The target was a bacterial PAS domain-containing protein: MVDESVIDAFQMMWGKFPEGVMLIDKSRHILAVNAACATLGFAEGMICSKMGSPESHRGCLANKALAEQKAKFRKISMDGKEFVSFWVPVVGQDNIFLHFTVGMMVDYGICEETIEN

The starting binder was a nanobody (VHH), numbered sequentially rather than by an antibody scheme: QVQLVESGGGLVQAGGSLRLSCAASGFTFSDYMMGWYRQAPGKQRELVAAISEGGDPYYADFVKGRFTISRGNAKNTVYLQMNSLSVEDTAVYYCATMKIYFLPAYAEIYWGQGTQVTVSS

Predicted complex (target, then binder):
Amino acid sequence: MVDESVIDAFQMMWGKFPEGVMLIDKSRHILAVNAACATLGFAEGMICSKMGSPESHRGCLANKALAEQKAKFRKISMDGKEFVSFWVPVVGQDNIFLHFTVGMMVDYGICEETIEN
Amino acid sequence: QVQLVESGGGLVQAGGSLRLSCAASGFTFSDYMMGWYRQAPGKQRELVAAISEGGDPYYADFVKGRFTISRGNAKNTVYLQMNSLSVEDTAVYYCATMKIYFLPAYAEIYWGQGTQVTVSS
């Protein structure tokens, strides 16, 4: 259903991002995942709303992000760590959003590369 | 310690069948999503089939009804019945278990060591 050019652009922009990023439609079909997300076991064709427990879906902002066509985010504290999840609508694609969480796969508290840059 | 041990791989002629098994230990099996993934040399690891905690299966499009995933919670084992195999199915097949903390972006995945499936002529 989605244009392949949208998939190509997603991989171009997010393919080397160190956190898992998903491209998802309003029905929660995963349209694409970047390499980091694939290492977590997610793949195109999965339906993310049917995965995990009901608890894992609490606080999802995808419907609000799509309805308002505005990025939404939520800070989450878990196991002594803090991270931020994002739901970002895709320009020109009314029923498609990006989802990713910062702080999940990378420990930003170390800041090793900040010193070098 | 999560442990996943695959078995049932091997050499099979095109059109043939194999049944893969994955024995799991070190976690409460019924609480985890289980999956089968494969990787051919030089290719990315890709989903073949997954089965939710509640028993709902998911299949990659290339499976096209040829494979069936199932789980035996009493035996802590996940199965992949593979029928109508073709040369394109040749790969190392990995069992995986996934705990999903916050969907769709946060999960921990644990991999088995893999079992080779080779489909000839």

All structures and changes in binding described here were predicted, not measured.

The binder bearing Y101M and A105E, both in CDR3, was predicted to engage the target less tightly than the starting design, which remained the parent (the best design so far). Binder Tyr101 had rested against target Met78, and Ala105 against target His99 and Thr101. The variant could not be placed reliably on the target. Burying a charged glutamate may have been costly, but neither edit was tested alone.

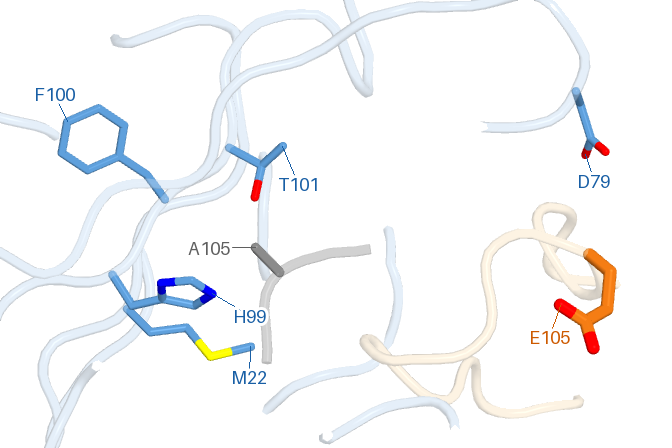
A105E laid onto the parent's pose near target Met22, His99 and Thr101, with the old side chain gray, the new one orange and target residues blue. In every panel, a dashed line is a polar contact in that particular model; the text counts only contacts that most of the models share.

Computed against the parent, Y58F in CDR2 with P104S in CDR3 was strongly positive for binding, and both edits were carried forward. Binder Tyr58 had only grazed target Ile47 and Lys50, whereas Phe58 lay against target Gly45 and Met46. Binder Pro104 had touched target Met22 and His99, while Ser104 met target Phe83 and Thr101 in a shifted pose. Removing the proline ring may have let the loop settle differently, though the gain belonged to the pair.

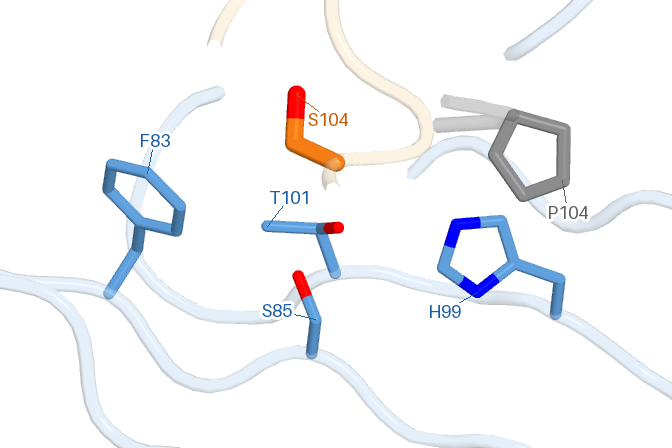
P104S, with the old binder laid onto the new pose, near target Phe83, Ser85, His99 and Thr101.

With A105S, the parent was expected to be roughly matched as a binder, and the edit was not kept. Binder Ala105 sat against target His99 and Phe100, its backbone hydrogen-bonded to target Thr101. Serine preserved all of this and added hydrogen bonds to the backbone of target Gly20 and Thr101. These perhaps only repaid the cost of taking a hydroxyl out of water.

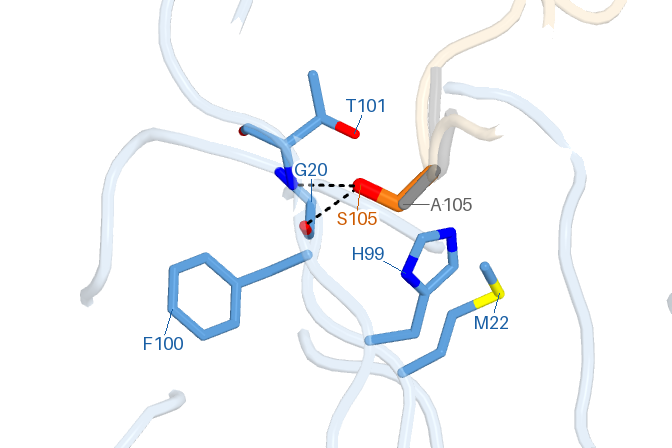
A105S beside target Gly20, His99, Phe100 and Thr101.

The variant bearing A105P was modelled as engaging the target less tightly than the parent. Proline reached target Gly20 and Met22 as well as His99 and Phe100, but the backbone hydrogen bond to target Thr101 disappeared, as did binder Ser104's contact with that residue. Proline has no amide hydrogen to donate, and its ring probably crowded the site.

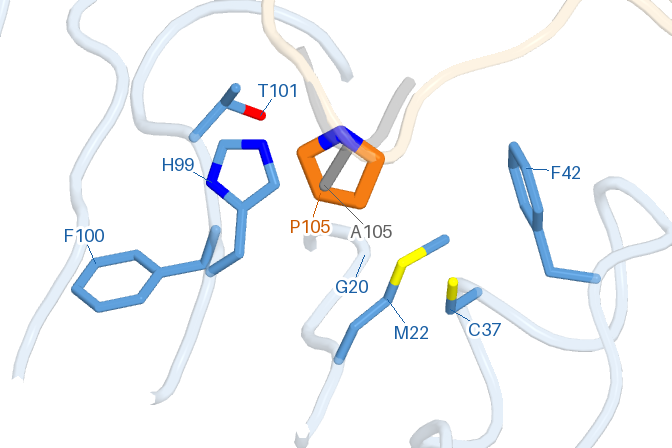
A105P among target Gly20, Met22, His99, Phe100 and Thr101.

The computed outcome of A105Q with A107L was strongly negative for binding relative to the parent. Binder Ala105 had fitted against the target strand from His99 to Thr101, and Ala107 against target Phe42. No dependable pose emerged with both CDR3 alanines enlarged. A lack of room was a plausible cause, at either position or both.

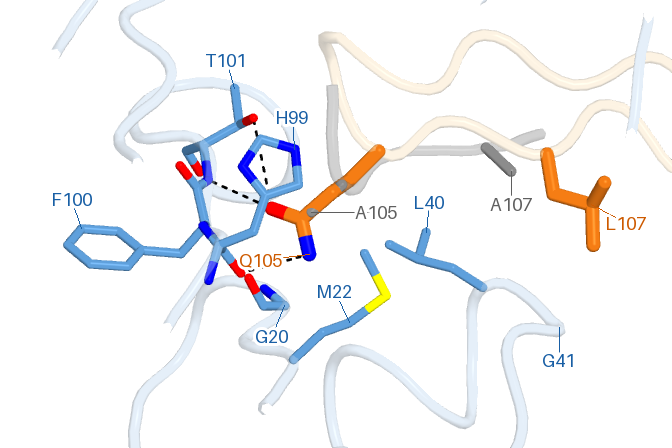
A105Q and A107L near target Met22, Leu40, Gly41 and His99.

A105V left the parent as the better predicted binder. Valine retained the backbone hydrogen bond to target Thr101 and added contacts with target Gly20 and Met22, while binder Phe102 lost touch with target Glu55. Since the hydrogen bond survived, the branched side chain was probably too bulky for this spot.

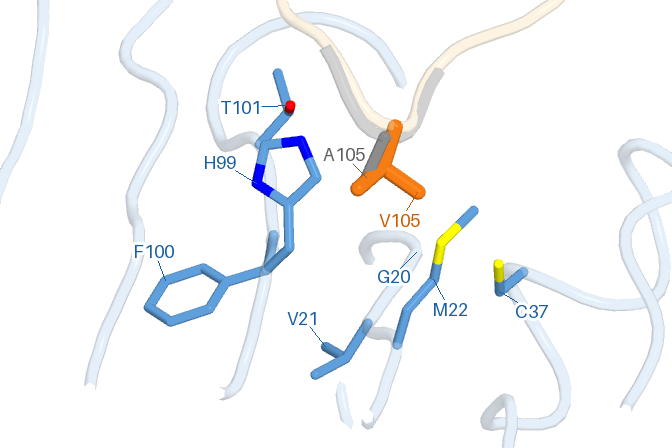
A105V among target Gly20, Met22, His99, Phe100 and Thr101.

The binder carrying F102M and I109T in CDR3 was predicted to engage the target more tightly than the parent, and replaced it. Binder Phe102 had touched target Glu55, Ser56, Ile76 and Met78, of which methionine retained Ser56 and Met78. Binder Thr109 kept isoleucine's contact with target Leu40 and added a hydrogen bond to its backbone, while binder Tyr101 gained target Lys81 and Phe83. The new hydrogen bond may have helped, but the two edits were not separated.

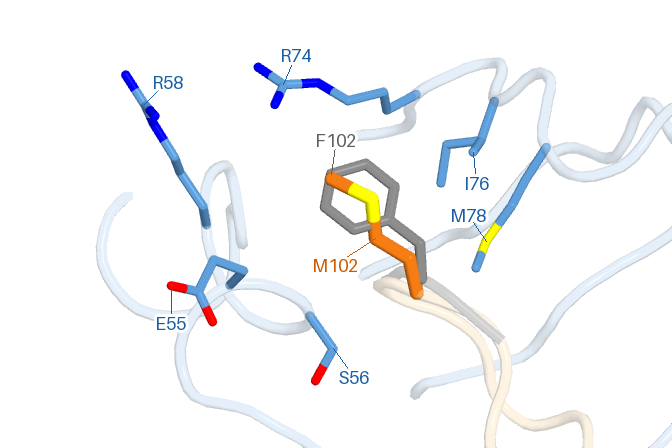
F102M near target Glu55, Ser56, Ile76 and Met78.

Computed against this parent, S52Y in CDR2 was positive for binding and was carried forward. Binder Ser52 had scarcely reached target Lys50. Tyrosine lay against target Lys50 and Met51 and hydrogen-bonded to the backbone of target Ile47, while binder Met33 in CDR1 gained contacts with target Met46 and Met51. The ring likely filled a gap beside those long side chains and brought a hydroxyl within reach of the backbone.

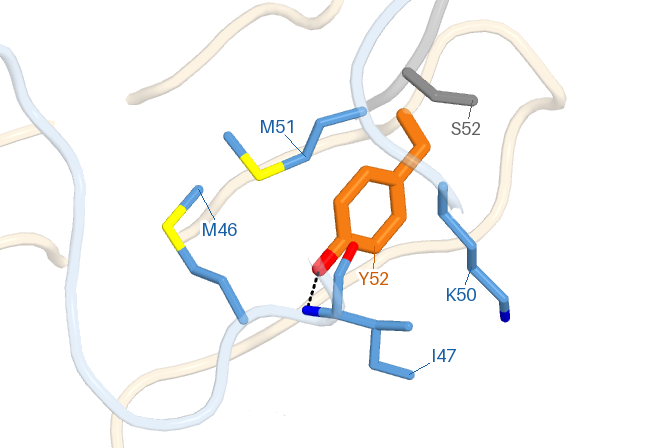
S52Y beside target Met46, Ile47, Lys50 and Met51.

With Y52S and L103G, the parent was expected to remain by far the better binder. Returning to serine gave up the contacts that tyrosine had just gained. In CDR3, binder Leu103 had nestled among target His57, Gly59, Cys60, Arg74, Ile76 and Trp87. Glycine lost that packing and a backbone hydrogen bond to target His99, keeping those to target Ser56 and Ser85. The emptied pocket probably added to the cost of the reversion.

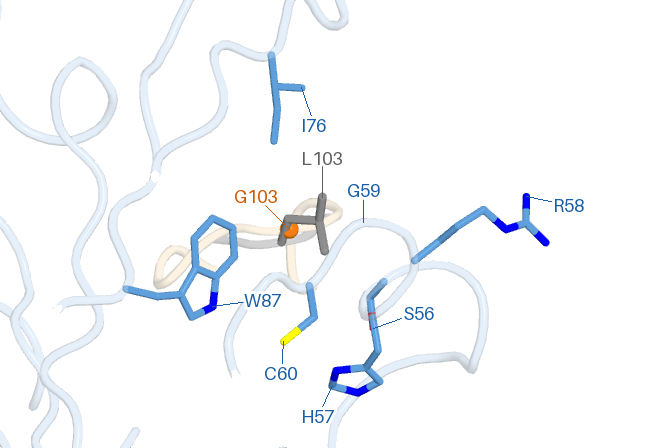
L103G near target His57, Gly59, Cys60, Ile76 and Trp87.

The variant bearing Y106W in CDR3 was predicted to hold the target less tightly than the parent. Tyrosine and tryptophan both lay against target Leu40, Met104 and Met105, so the contacts did not explain the loss.

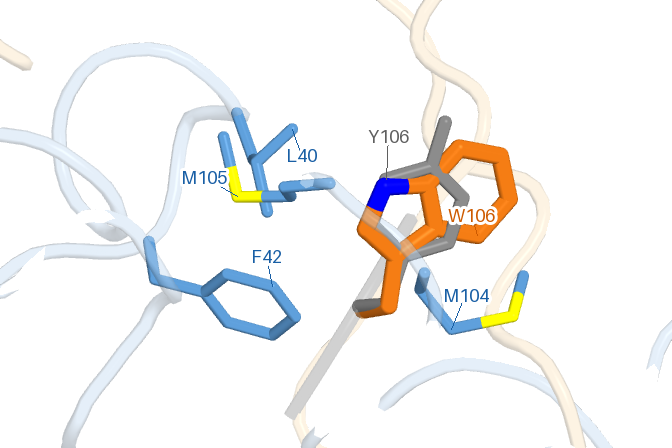
Y106W beside target Leu40, Phe42, Met104 and Met105.

For A105G, the computed outcome was flat for binding, and the parent kept its alanine. Glycine gave up the packing against target His99 and Phe100, and its backbone hydrogen bond moved from target Thr101 to His99. Other contacts were traded too, with binder Met102 gaining target Met22 and Cys48 and binder Met98 losing target Met51. The gains and losses may have cancelled out.

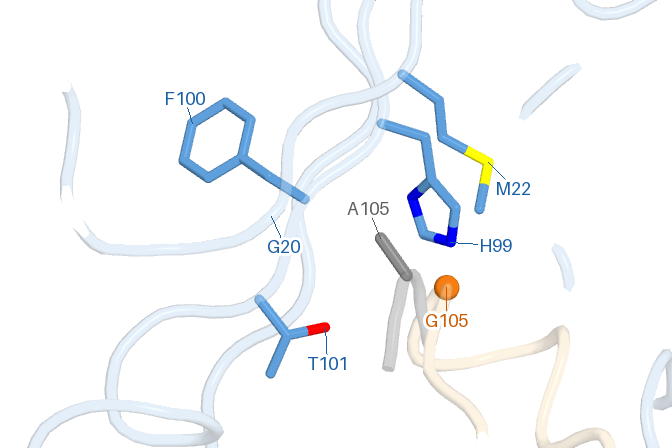
A105G beside target His99, Phe100 and Thr101.

M98R, near the start of CDR3, left the parent as much the better predicted binder. Binder Met98 had lain against target Gly41, Phe42 and Met51. Arginine instead touched target Leu40 and hydrogen-bonded to its backbone. The pose moved, separating binder Met33 from target Met46 and Met51 and removing binder Tyr37's packing against target Gly41. A charge apparently suited this nonpolar patch poorly, and new contacts elsewhere did not compensate.

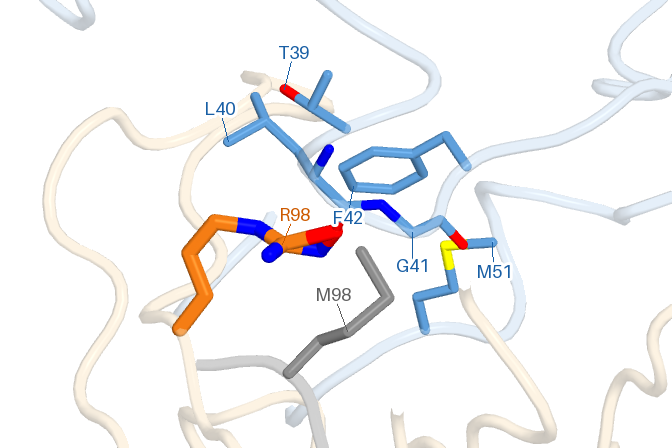
M98R near target Leu40, Gly41, Phe42 and Met51.

The binder bearing M98K and L103G was modelled as engaging the target far less tightly than the parent. Lysine stayed against target Gly41 and Phe42 and hydrogen-bonded to the backbone of target Leu40 and Gly41, but lost target Met51. Glycine again vacated the leucine's pocket, and binder Ser104 lost target Phe83. Both the added charge and the cavity could have contributed.

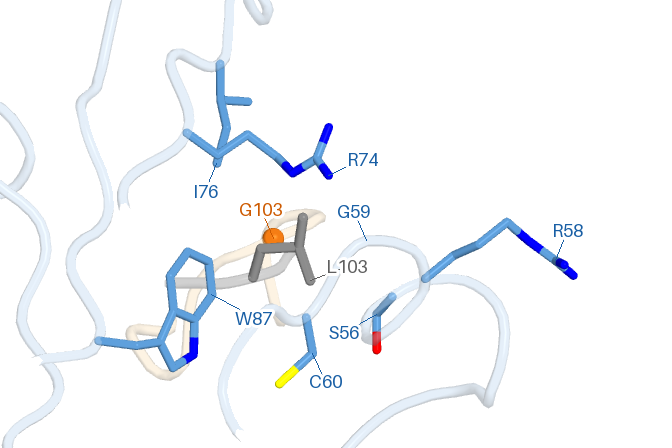
L103G near target Gly59, Cys60, Arg74, Ile76 and Trp87.

Computed against the parent, M98F with A107G was strongly negative for binding. Phenylalanine kept only target Gly41 from methionine's contacts, and binder Gly107 merely brushed target Leu40 and Phe42, where alanine had rested on Phe42. Binder Met102 picked up target Phe42, among other residues, but binder Leu103 lost its backbone hydrogen bond to target Ser56. A rigid ring may have fitted less well than flexible methionine, although the missing methyl could also have mattered.

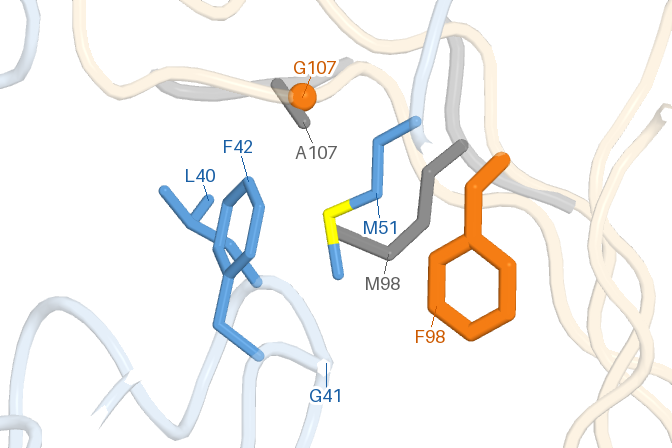
M98F and A107G beside target Leu40, Gly41, Phe42 and Met51.

With M102Q, the variant was expected to bind about as well as the parent, so methionine stayed. Binder Met102 touched only target Ser56 in this parent, and glutamine touched target Ser56 and Met78. Tolerance of a polar side chain of similar length suggested that this position depended little on hydrophobic burial.

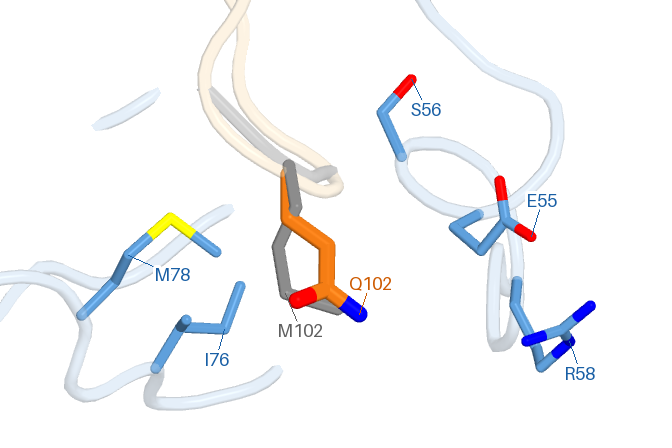
M102Q near target Glu55, Ser56 and Met78.

The binder carrying L103G and A105V was predicted to engage the target less tightly than the parent. Glycine lost the leucine's packing and its backbone hydrogen bonds to target Ser56 and Ser85. Valine reached target Gly20 and Met22 but lost the hydrogen bond to target Thr101, and binder Ser104 came away from target Phe83 and Thr101. A105V had already been unfavorable in an earlier parent, so glycine's share was uncertain.

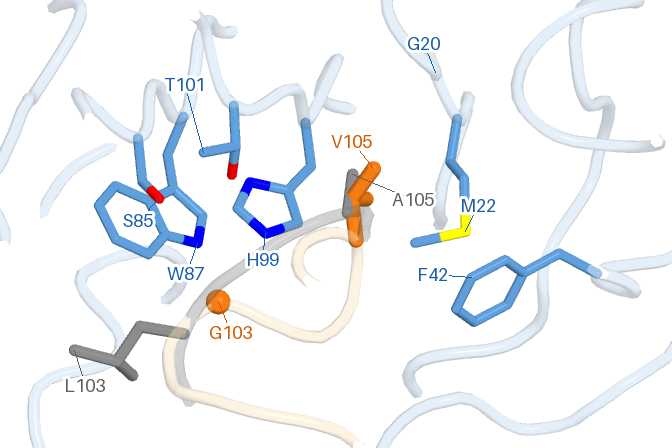
L103G and A105V near target Gly20, Met22, Ser85, Trp87 and His99.

The computed outcome of L103G with S104T was negative for binding relative to the parent. Of the leucine's interactions, glycine retained only the backbone hydrogen bond to target Ser85. Binder Thr104 kept serine's contact with target Thr101 but not Phe83. The unfilled pocket was again a likely cause, though L103G was never tested alone.

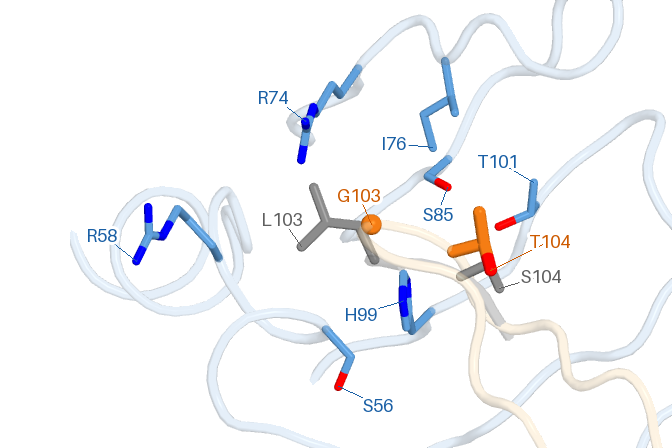
L103G and S104T near target Ile76, Ser85, His99 and Thr101.

The best design overall carried S52Y, Y58F, F102M, P104S and I109T. Its interface was modelled with confidence, and it was predicted to bind far better than the starting design.

Its sequence was: QVQLVESGGGLVQAGGSLRLSCAASGFTFSDYMMGWYRQAPGKQRELVAAIYEGGDPFYADFVKGRFTISRGNAKNTVYLQMNSLSVEDTAVYYCATMKIYMLSAYAETYWGQGTQVTVSS

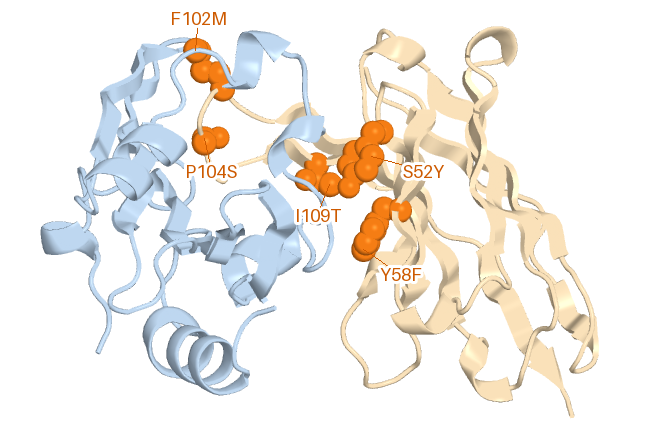
The whole final complex, with the target pale blue, the binder pale orange and side chains that differ from the start as orange spheres.

The predictions favored a binder whose CDR3 placed a flexible, nonpolar Met98 against target Gly41, Phe42 and Met51, and a hydrophobic Leu103 in the pocket by target Ile76 and Trp87. Binder position 105 did best when small, with alanine, serine and glycine about equal, while position 102 accepted methionine or glutamine. In CDR2, the predictions favored Tyr52 reaching target Ile47, Lys50 and Met51. Binder Phe58 with Ser104, and Met102 with Thr109, were favored as pairs.

On the binder, the predictions argued against arginine at 98, proline or valine at 105 and tryptophan at 106. They also disfavored lysine or phenylalanine at 98, glycine at 103, glutamate or glutamine at 105 and leucine or glycine at 107, though that evidence came only from combined edits.